# Shaping a minibinder for a Rhizobium BrnT family toxin

How does a helical protein grip a surface that mixes nonpolar side chains, exposed backbone and charged groups? The first call for close packing, the second for hydrogen-bond partners, and the third for water or an opposite charge. This site on a BrnT family toxin from Rhizobium presents all three to a 64-residue minibinder.

Target sequence: MKITWDERKRLANFDKHGLDFAELDADFFLAALLQPAKLGRFKAIGRRHDGTTAVIFAVLGREAVSVISMRPAHKAERSLLNDKEN

Starting binder: NESFLQRLQLFKRAVEALIDAGEKVDLEDFYKIIDEFLEEAKGNPELVSAVEQVKAEVEEKMAQ

Structure prediction before any mutation:
């Protein structure tokens, strides 16, 4: 699975949230709780070494994902992930 | 073929997320993407079987 992004968005996201798109891997997306988001996008709520993370992404056909934003998960999102795992 | 199975699984999970949210699934897009996976899997029975299983599982979920 190929993980892609706009480089300007990666730099802006890192500046704003301290989280780097380049650290995401296939295992994150495959294990995450997925929800639809606006404009045909998806939210992935998943665990990382530094906490629970919410990632907005688009699916690019059958080949790749395009990462749009990455931030710490909100309390409600963390609770949803915990409920799914139990 | 690990990359193929990862992409197929993500596609399945994305469609299931739409169904679980009560959102409409564009069936023409769904079957078009399935056919593209089948064409990519052509000549590999294990990958063809994996795509057919995803197709069947999503179809069953849509019927519920």
């Amino acid at each position: 699975m190929k993980i892609t992004w706009d480089e300007r968005k990666r730099l802006a996201n890192f500046d704003k949230h301290g989280l780097d798109f380049a650290e995401l891997d296939a295992d994150f997306f495959l294990a995450a709780l997925l929800q639809p988001a606006k404009l045909g996008r998806f939210k992935a709520i998943g665990r990382r070494h530094d906490g629970t993370t919410a990632v907005i992404f688009a699916v690019l056909g059958r080949e790749a994902v395009s990462v749009i934003s990455m931030r710490p998960a909100h309390k409600a999102e963390r609770s949803l992930l915990n409920d799914k795992e139990n | 073929n690990e990359s193929f199975l990862q992409r197929l699984q993500l596609f399945k999970r994305a469609v299931e997320a739409l169904i679980d949210a009560g959102e409409k699934v564009d069936l023409e897009d769904f079957y078009k993407i399935i056919d593209e996976f089948l064409e990519e899997a052509k000549g590999n029975p294990e990958l063809v079987s994996a795509v057919e299983q995803v197709k069947a599982e999503v179809e069953e979920k849509m019927a519920q």

The binder's first helix makes most of the contacts, while its second lies beside a target loop carrying R62. Every structure and binding effect described here comes from computation, not measurement. Each mutant is built from the best design so far and compared with it.

## 1. R13K

Binder R13 hydrogen-bonds to the backbone of target F29, L30 and A32 and rests against L34. With lysine, the predicted effect is strongly positive, and R13K is kept.

K13 gives up the bond to target F29 and sits near the like-charged K84, but adds packing against L30. Binder Q6 also gains target A26, while binder Q9 leaves target L30. The slimmer side chain may fit the two leucines better than arginine does.

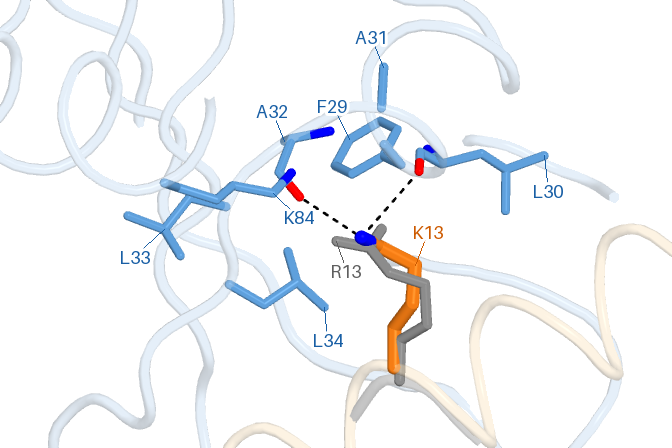
R13K, with the old side chain gray, the new one orange, and target residues including F29, L30, A32, L34 and K84 blue. In every panel, a dashed line is a polar contact in that particular model; the text goes by what most predictions agree on, which may be fewer bonds.

## 2. Q6A

Binder Q6 hydrogen-bonds to the target's M1 backbone and touches its A26 and L30. Alanine has a negative predicted effect, so Q6 stays. A6 only grazes target M1 and L30, probably because a methyl group lacks glutamine's reach as well as its hydrogen-bonding amide.

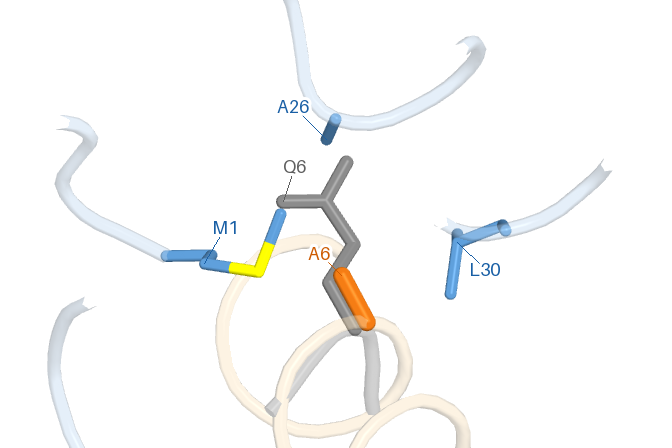
Q6A beside target M1, A26 and L30.

## 3. A17I/E23I

Binder A17 lies against target L34, and E23, in the loop after helix 1, against target P36. The predicted effect is strongly negative, and neither substitution is kept. No reliable bound arrangement emerges. Branched isoleucine may crowd the interface, but the two changes cannot be separated here.

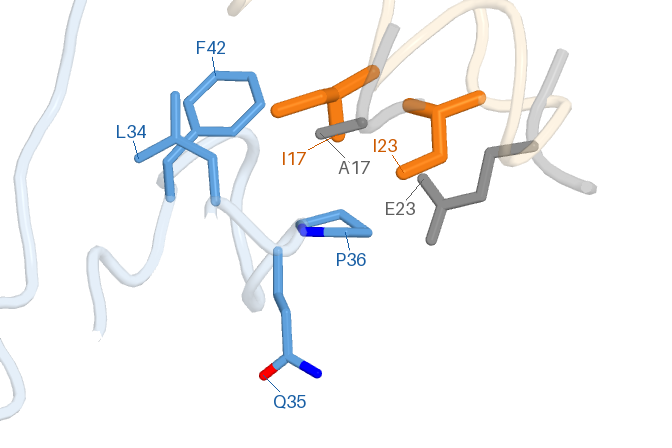
A17I/E23I with target L34, Q35, P36 and F42.

## 4. R7Q

Binder R7 touches target M1, R62 and E63 and hydrogen-bonds to the R62 backbone, bringing two positive charges close. Glutamine's predicted effect is about neutral, and R7 remains.

Q7 still touches target R62 and E63 but loses the hydrogen bond, and binder E36 loses its salt bridge to R62. Relief from repulsion may offset these losses.

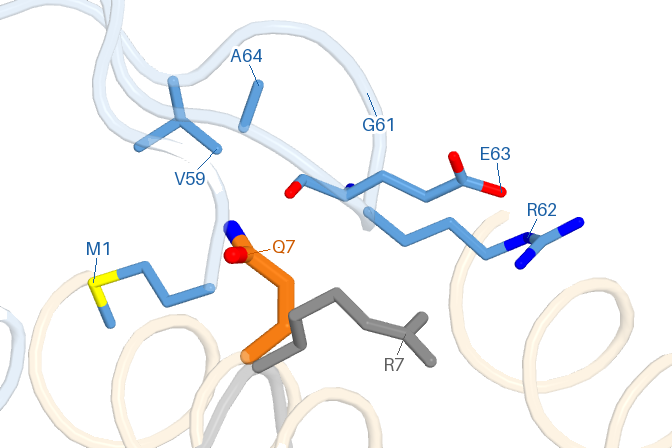
R7Q near target M1, R62 and E63.

## 5. S3D/L5Y/L10I

Binder S3 hydrogen-bonds to the backbone of target M1, binder L10 touches that same methionine, and L5 has no lasting target contact. Together the substitutions have a large positive predicted effect, and all three carry forward.

D3 keeps the hydrogen bond, Y5 stays off the target, and I10 reaches target F29 and L30 as well as M1. Binder R7 and E36 lose packing against target R62, and the E36 salt bridge goes too. Broader nonpolar packing by I10 is a plausible explanation, although its contribution is not isolated.

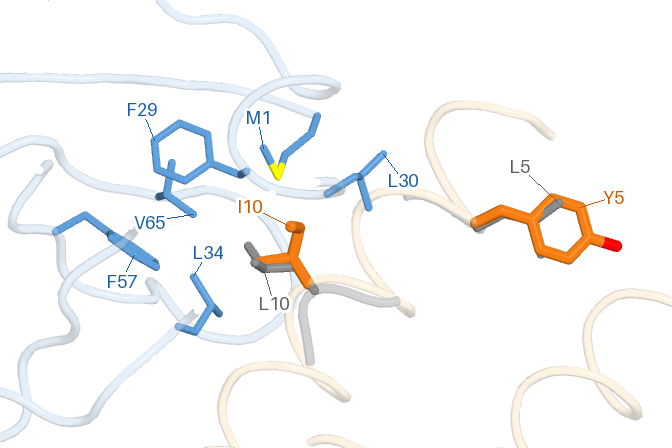
L10I and L5Y, with target residues including M1, F29 and L30.

## 6. K13T/A17W/E23F

Binder K13 bonds to the backbone of target L30 and A32, binder A17 meets target L34 and F42, and binder E23 meets target P36. The predicted effect is sharply negative, and the mutant is set aside.

The binder adopts a different pose: T13 has no steady partner, W17 lies on target V59, R62, E63 and V65, and F23 on target M1, F29, L30 and L34. The original arrangement may have no room for the added rings.

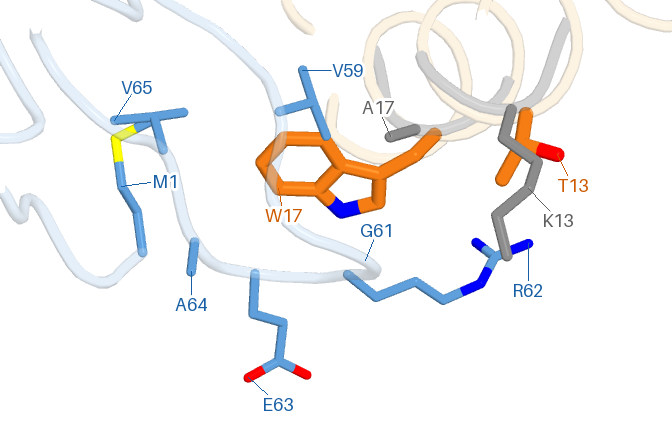
A17W and K13T, with the old binder laid onto the new pose, near target V59, R62, E63 and V65.

## 7. K13I/A17M

Binder K13 and A17 both touch target L34, and the lysine also bonds to nearby backbone. Replacing them has a strongly negative predicted effect, so both stay. The model finds no dependable pose. Branching at position 13, extra length at 17, or both could be responsible.

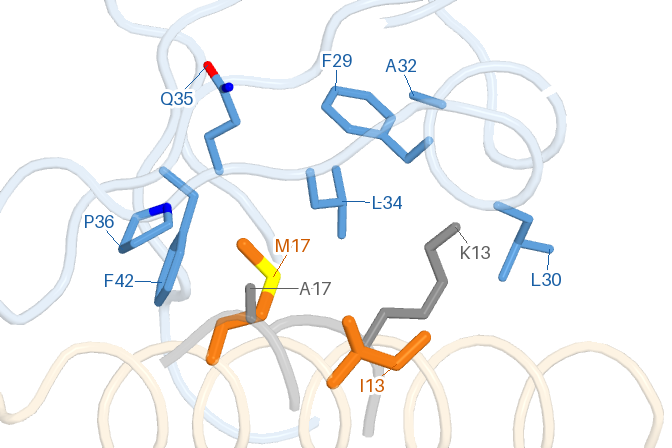
K13I/A17M with target residues including L30, A32, L34 and F42.

## 8. L18A/E23D

Binder L18 covers target P36 and F42, and binder E23 also touches that proline. The predicted effect is negative by a wide margin, and the pair is dropped.

D23 still reaches target P36, but A18 only brushes the leucine's former partners, and binder A17 loses target F42. Lost hydrophobic packing is the likelier cause, though E23D may contribute.

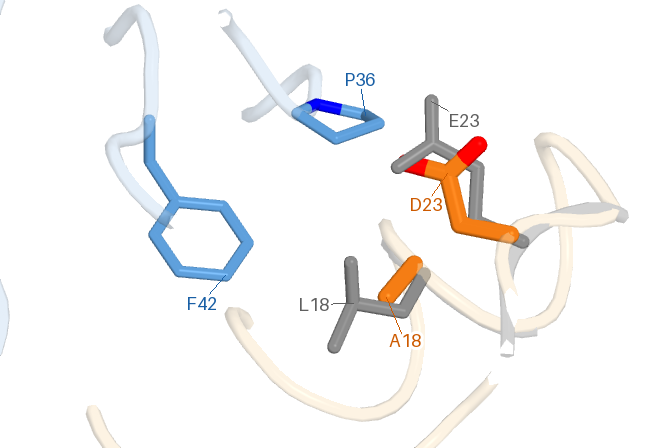
L18A/E23D beside target P36 and F42.

## 9. F11Y/I34M

Neither binder F11, in helix 1, nor I34, in helix 2, contacts the target steadily. This mutant's predicted effect is positive, making it the best design so far.

Y11 lightly touches target V59 and G61, M34 makes no steady contact, and binder E36 regains packing against target R62. These small changes do not clearly explain the gain; the helices may settle together differently.

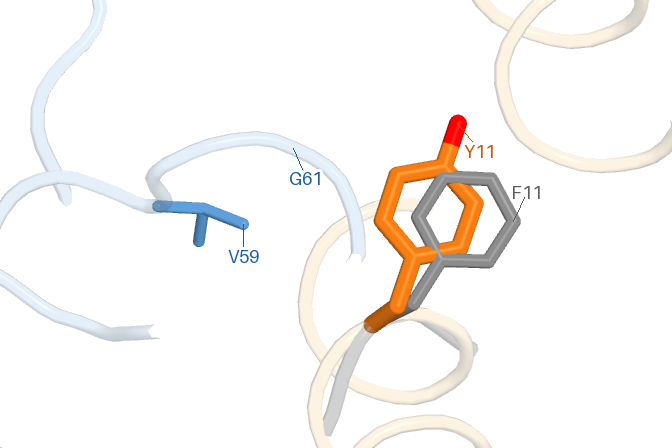
F11Y near target V59 and G61.

## 10. R7Q/L18Y/F37Y

Binder R7 and F37 both engage target R62, while binder L18 sits on target P36 and F42. A strongly negative predicted effect follows, and none of the three substitutions is retained.

Y18 keeps the leucine's partners, adds target G40, and hydrogen-bonds to the backbone of target A37 and R41. Q7 and Y37 still meet target R62. Elsewhere, despite some gains, binder Q6 loses target M1 and A26, and binder K13 stops packing against target L30. Bulkier residues may shift the binder, buying new contacts at the cost of better ones.

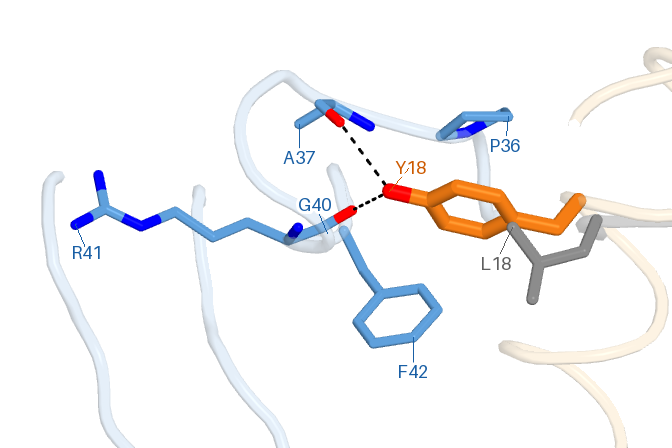
L18Y among target P36, A37, G40, R41 and F42.

## 11. K24P/I33V

Binder K24 is a loop residue with no steady target partner, and binder I33 touches target G61. The predicted effect is roughly neutral, and the pair is not adopted. V33 touches both target G61 and R62, suggesting that a slightly smaller branched residue serves equally well. P24 remains off the interface.

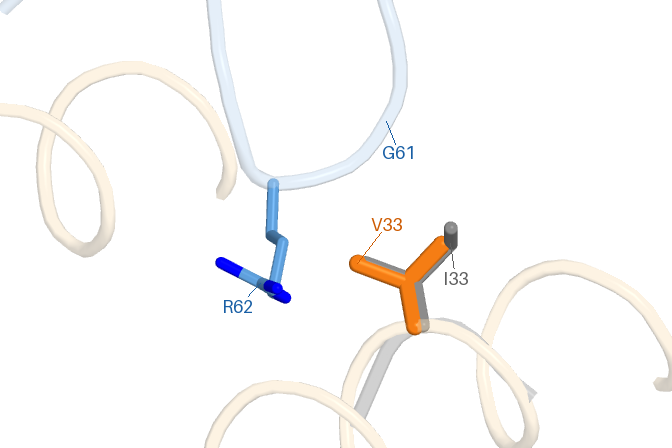
I33V beside target G61 and R62.

## 12. K13M/A21G

Binder K13 combines backbone hydrogen bonds with packing against target L30 and L34, and binder A21 touches target P36. The prediction is essentially unchanged, so K13 and A21 remain.

M13 keeps both leucine contacts without the hydrogen bonds, while G21 scarcely reaches the proline. This suggests that a flexible, unbranched chain provides much of what position 13 needs.

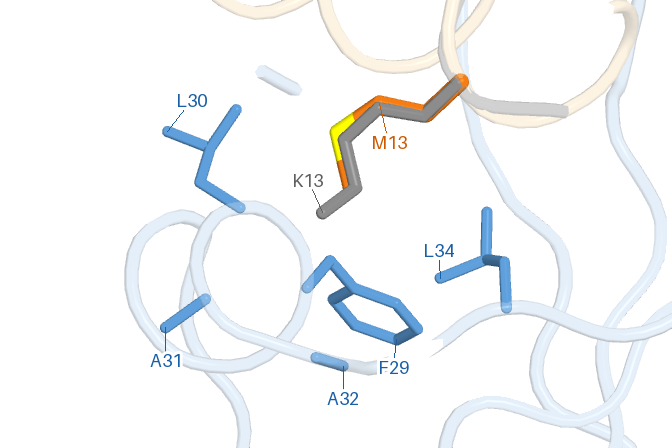
K13M with target residues including L30, A32 and L34.

## 13. D20E/K24P

Binder D20 and K24 lie around the end of helix 1 without steady target contacts. Their replacement is about neutral in prediction and is not kept. E20 and P24 also stay clear of the target, which probably explains the indifference.

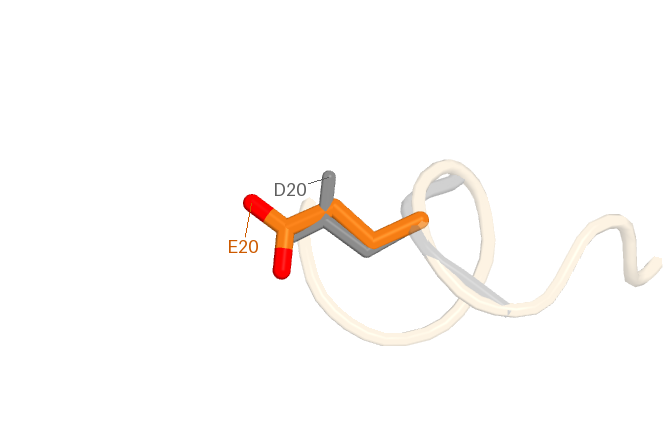
D20E, with no target residue close enough to draw.

## 14. D35N/M62I

Binder D35, in helix 2, and M62, in helix 3, have no regular target partners. The predicted effect is again neutral, leaving the best design so far unchanged. N35 and I62 gain no contacts, so the altered charge and shape presumably matter little to the interface.

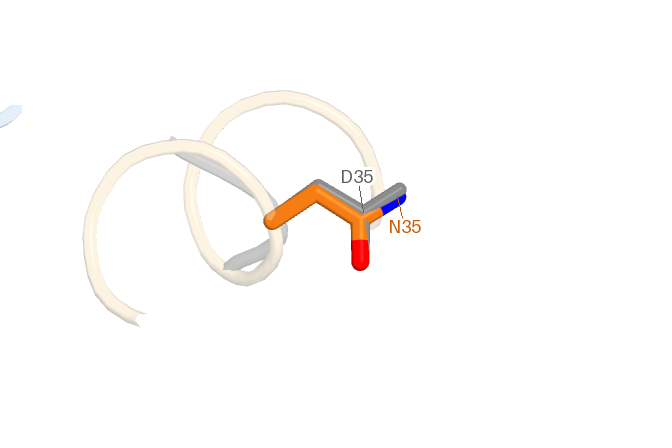
D35N, with no target residue within drawing range.

## 15. R7D/A17F

Binder R7 touches target M1 and E63 and bonds to the R62 backbone, while binder A17 now meets target L34, Q35 and F42. The pair has a large negative predicted effect and is discarded.

No trustworthy pose results. Aspartate could repel target E63, and phenylalanine could collide with the target's strands; either might suffice.

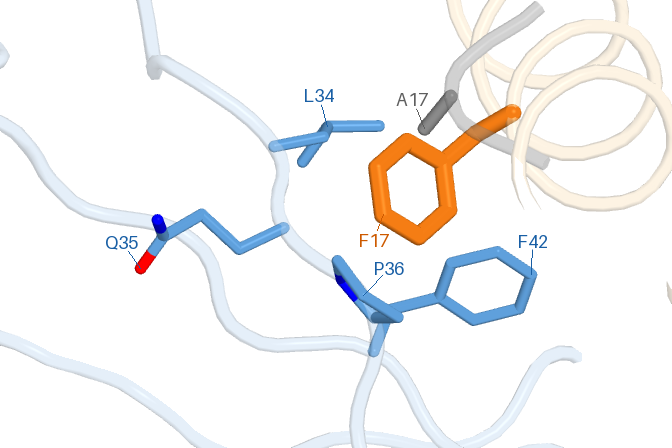
A17F with target L34, Q35, P36 and F42.

## 16. L18I

Binder L18 rests on target P36 and F42. Its isomer produces no clear predicted change, and leucine stays. I18 keeps target F42 but loses P36, and binder A17 loses its own F42 contact. A medium-sized nonpolar side chain against that ring may be enough.

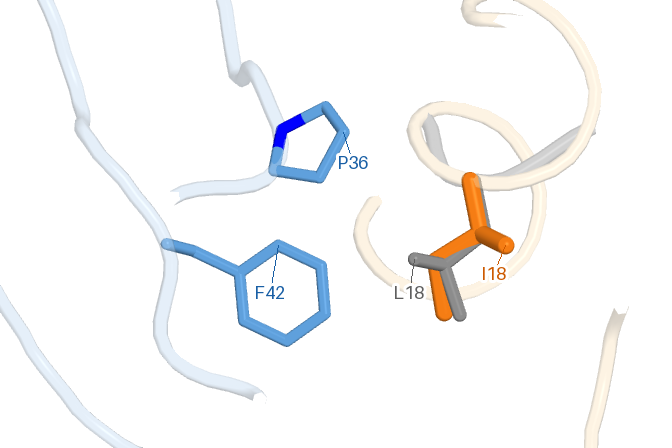
L18I beside target P36 and F42.

## 17. A17W

The methyl group of binder A17 touches target L34, Q35 and F42. For tryptophan alone, the predicted effect is strongly negative, and alanine is retained. No convincing pose is found, most likely because the large indole cannot fit between the binder's helix and the target's strands.

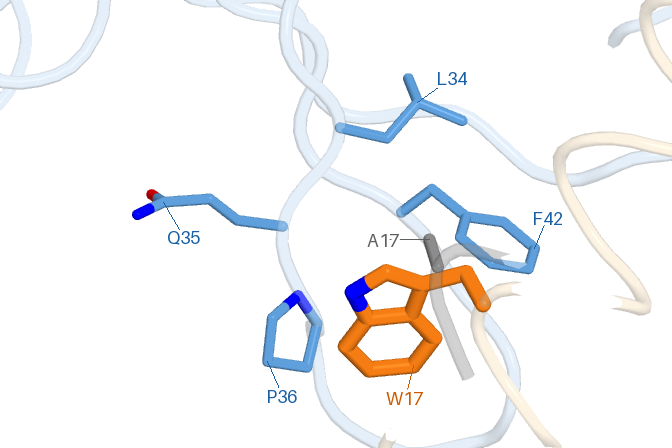
A17W with target L34, Q35, P36 and F42.

## 18. A17Q

Glutamine, flexible and polar, replaces the same alanine beside target L34, Q35 and F42. Its predicted effect is also strongly negative, and it is not kept.

Q17 touches only target L34, and binder K13 trades packing against target L30 for a bond to the F29 backbone. Since every larger residue tried at position 17 appears in a much poorer mutant, whether polar or nonpolar, limited space is the likely constraint.

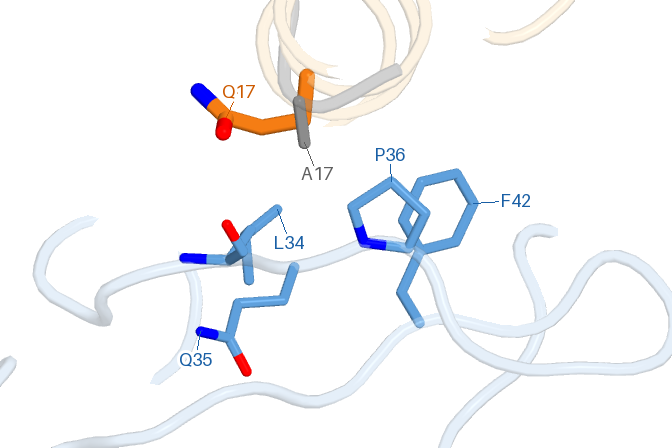
A17Q with target L34, Q35, P36 and F42.

## What this target wants from a binder

The best design overall is mutant 9, which carries S3D/L5Y/L10I/F11Y/R13K/I34M. It is predicted to be far better than the start, and its interface is modelled with confidence.

Final binder: NEDFYQRLQIYKKAVEALIDAGEKVDLEDFYKIMDEFLEEAKGNPELVSAVEQVKAEVEEKMAQ

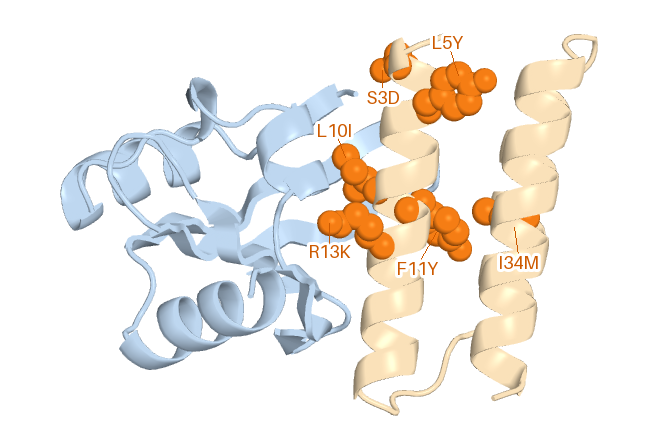
The final complex, with the target pale blue, the binder pale orange, and side chains that differ from the start as orange spheres.

The predictions favor an interface carried by helix 1. At its beginning, binder D3 and Q6 hydrogen-bond to the target's M1 backbone, with glutamine preferred over alanine at 6. Nonpolar I10, introduced alongside two other substitutions, spans target M1, F29 and L30. Position 13 favors a long, slender chain against target L30 and L34: lysine beats arginine, and methionine appears comparable.

Farther along, the predictions favor alanine at 17 and leucine or isoleucine at 18, beside target F42. Binder A14 also touches that ring, and binder A21 and E23 flank target P36. Helix 2 supports the target's G61–R62 loop through I33, E36, F37 and an E40 salt bridge. Glutamine at 7, valine at 33 and several changes away from the interface are tolerated.

Above all, the predictions argue against enlarging position 17. Less certainly, because other substitutions accompanied them, they disfavor alanine or tyrosine at 18 and threonine or isoleucine at 13.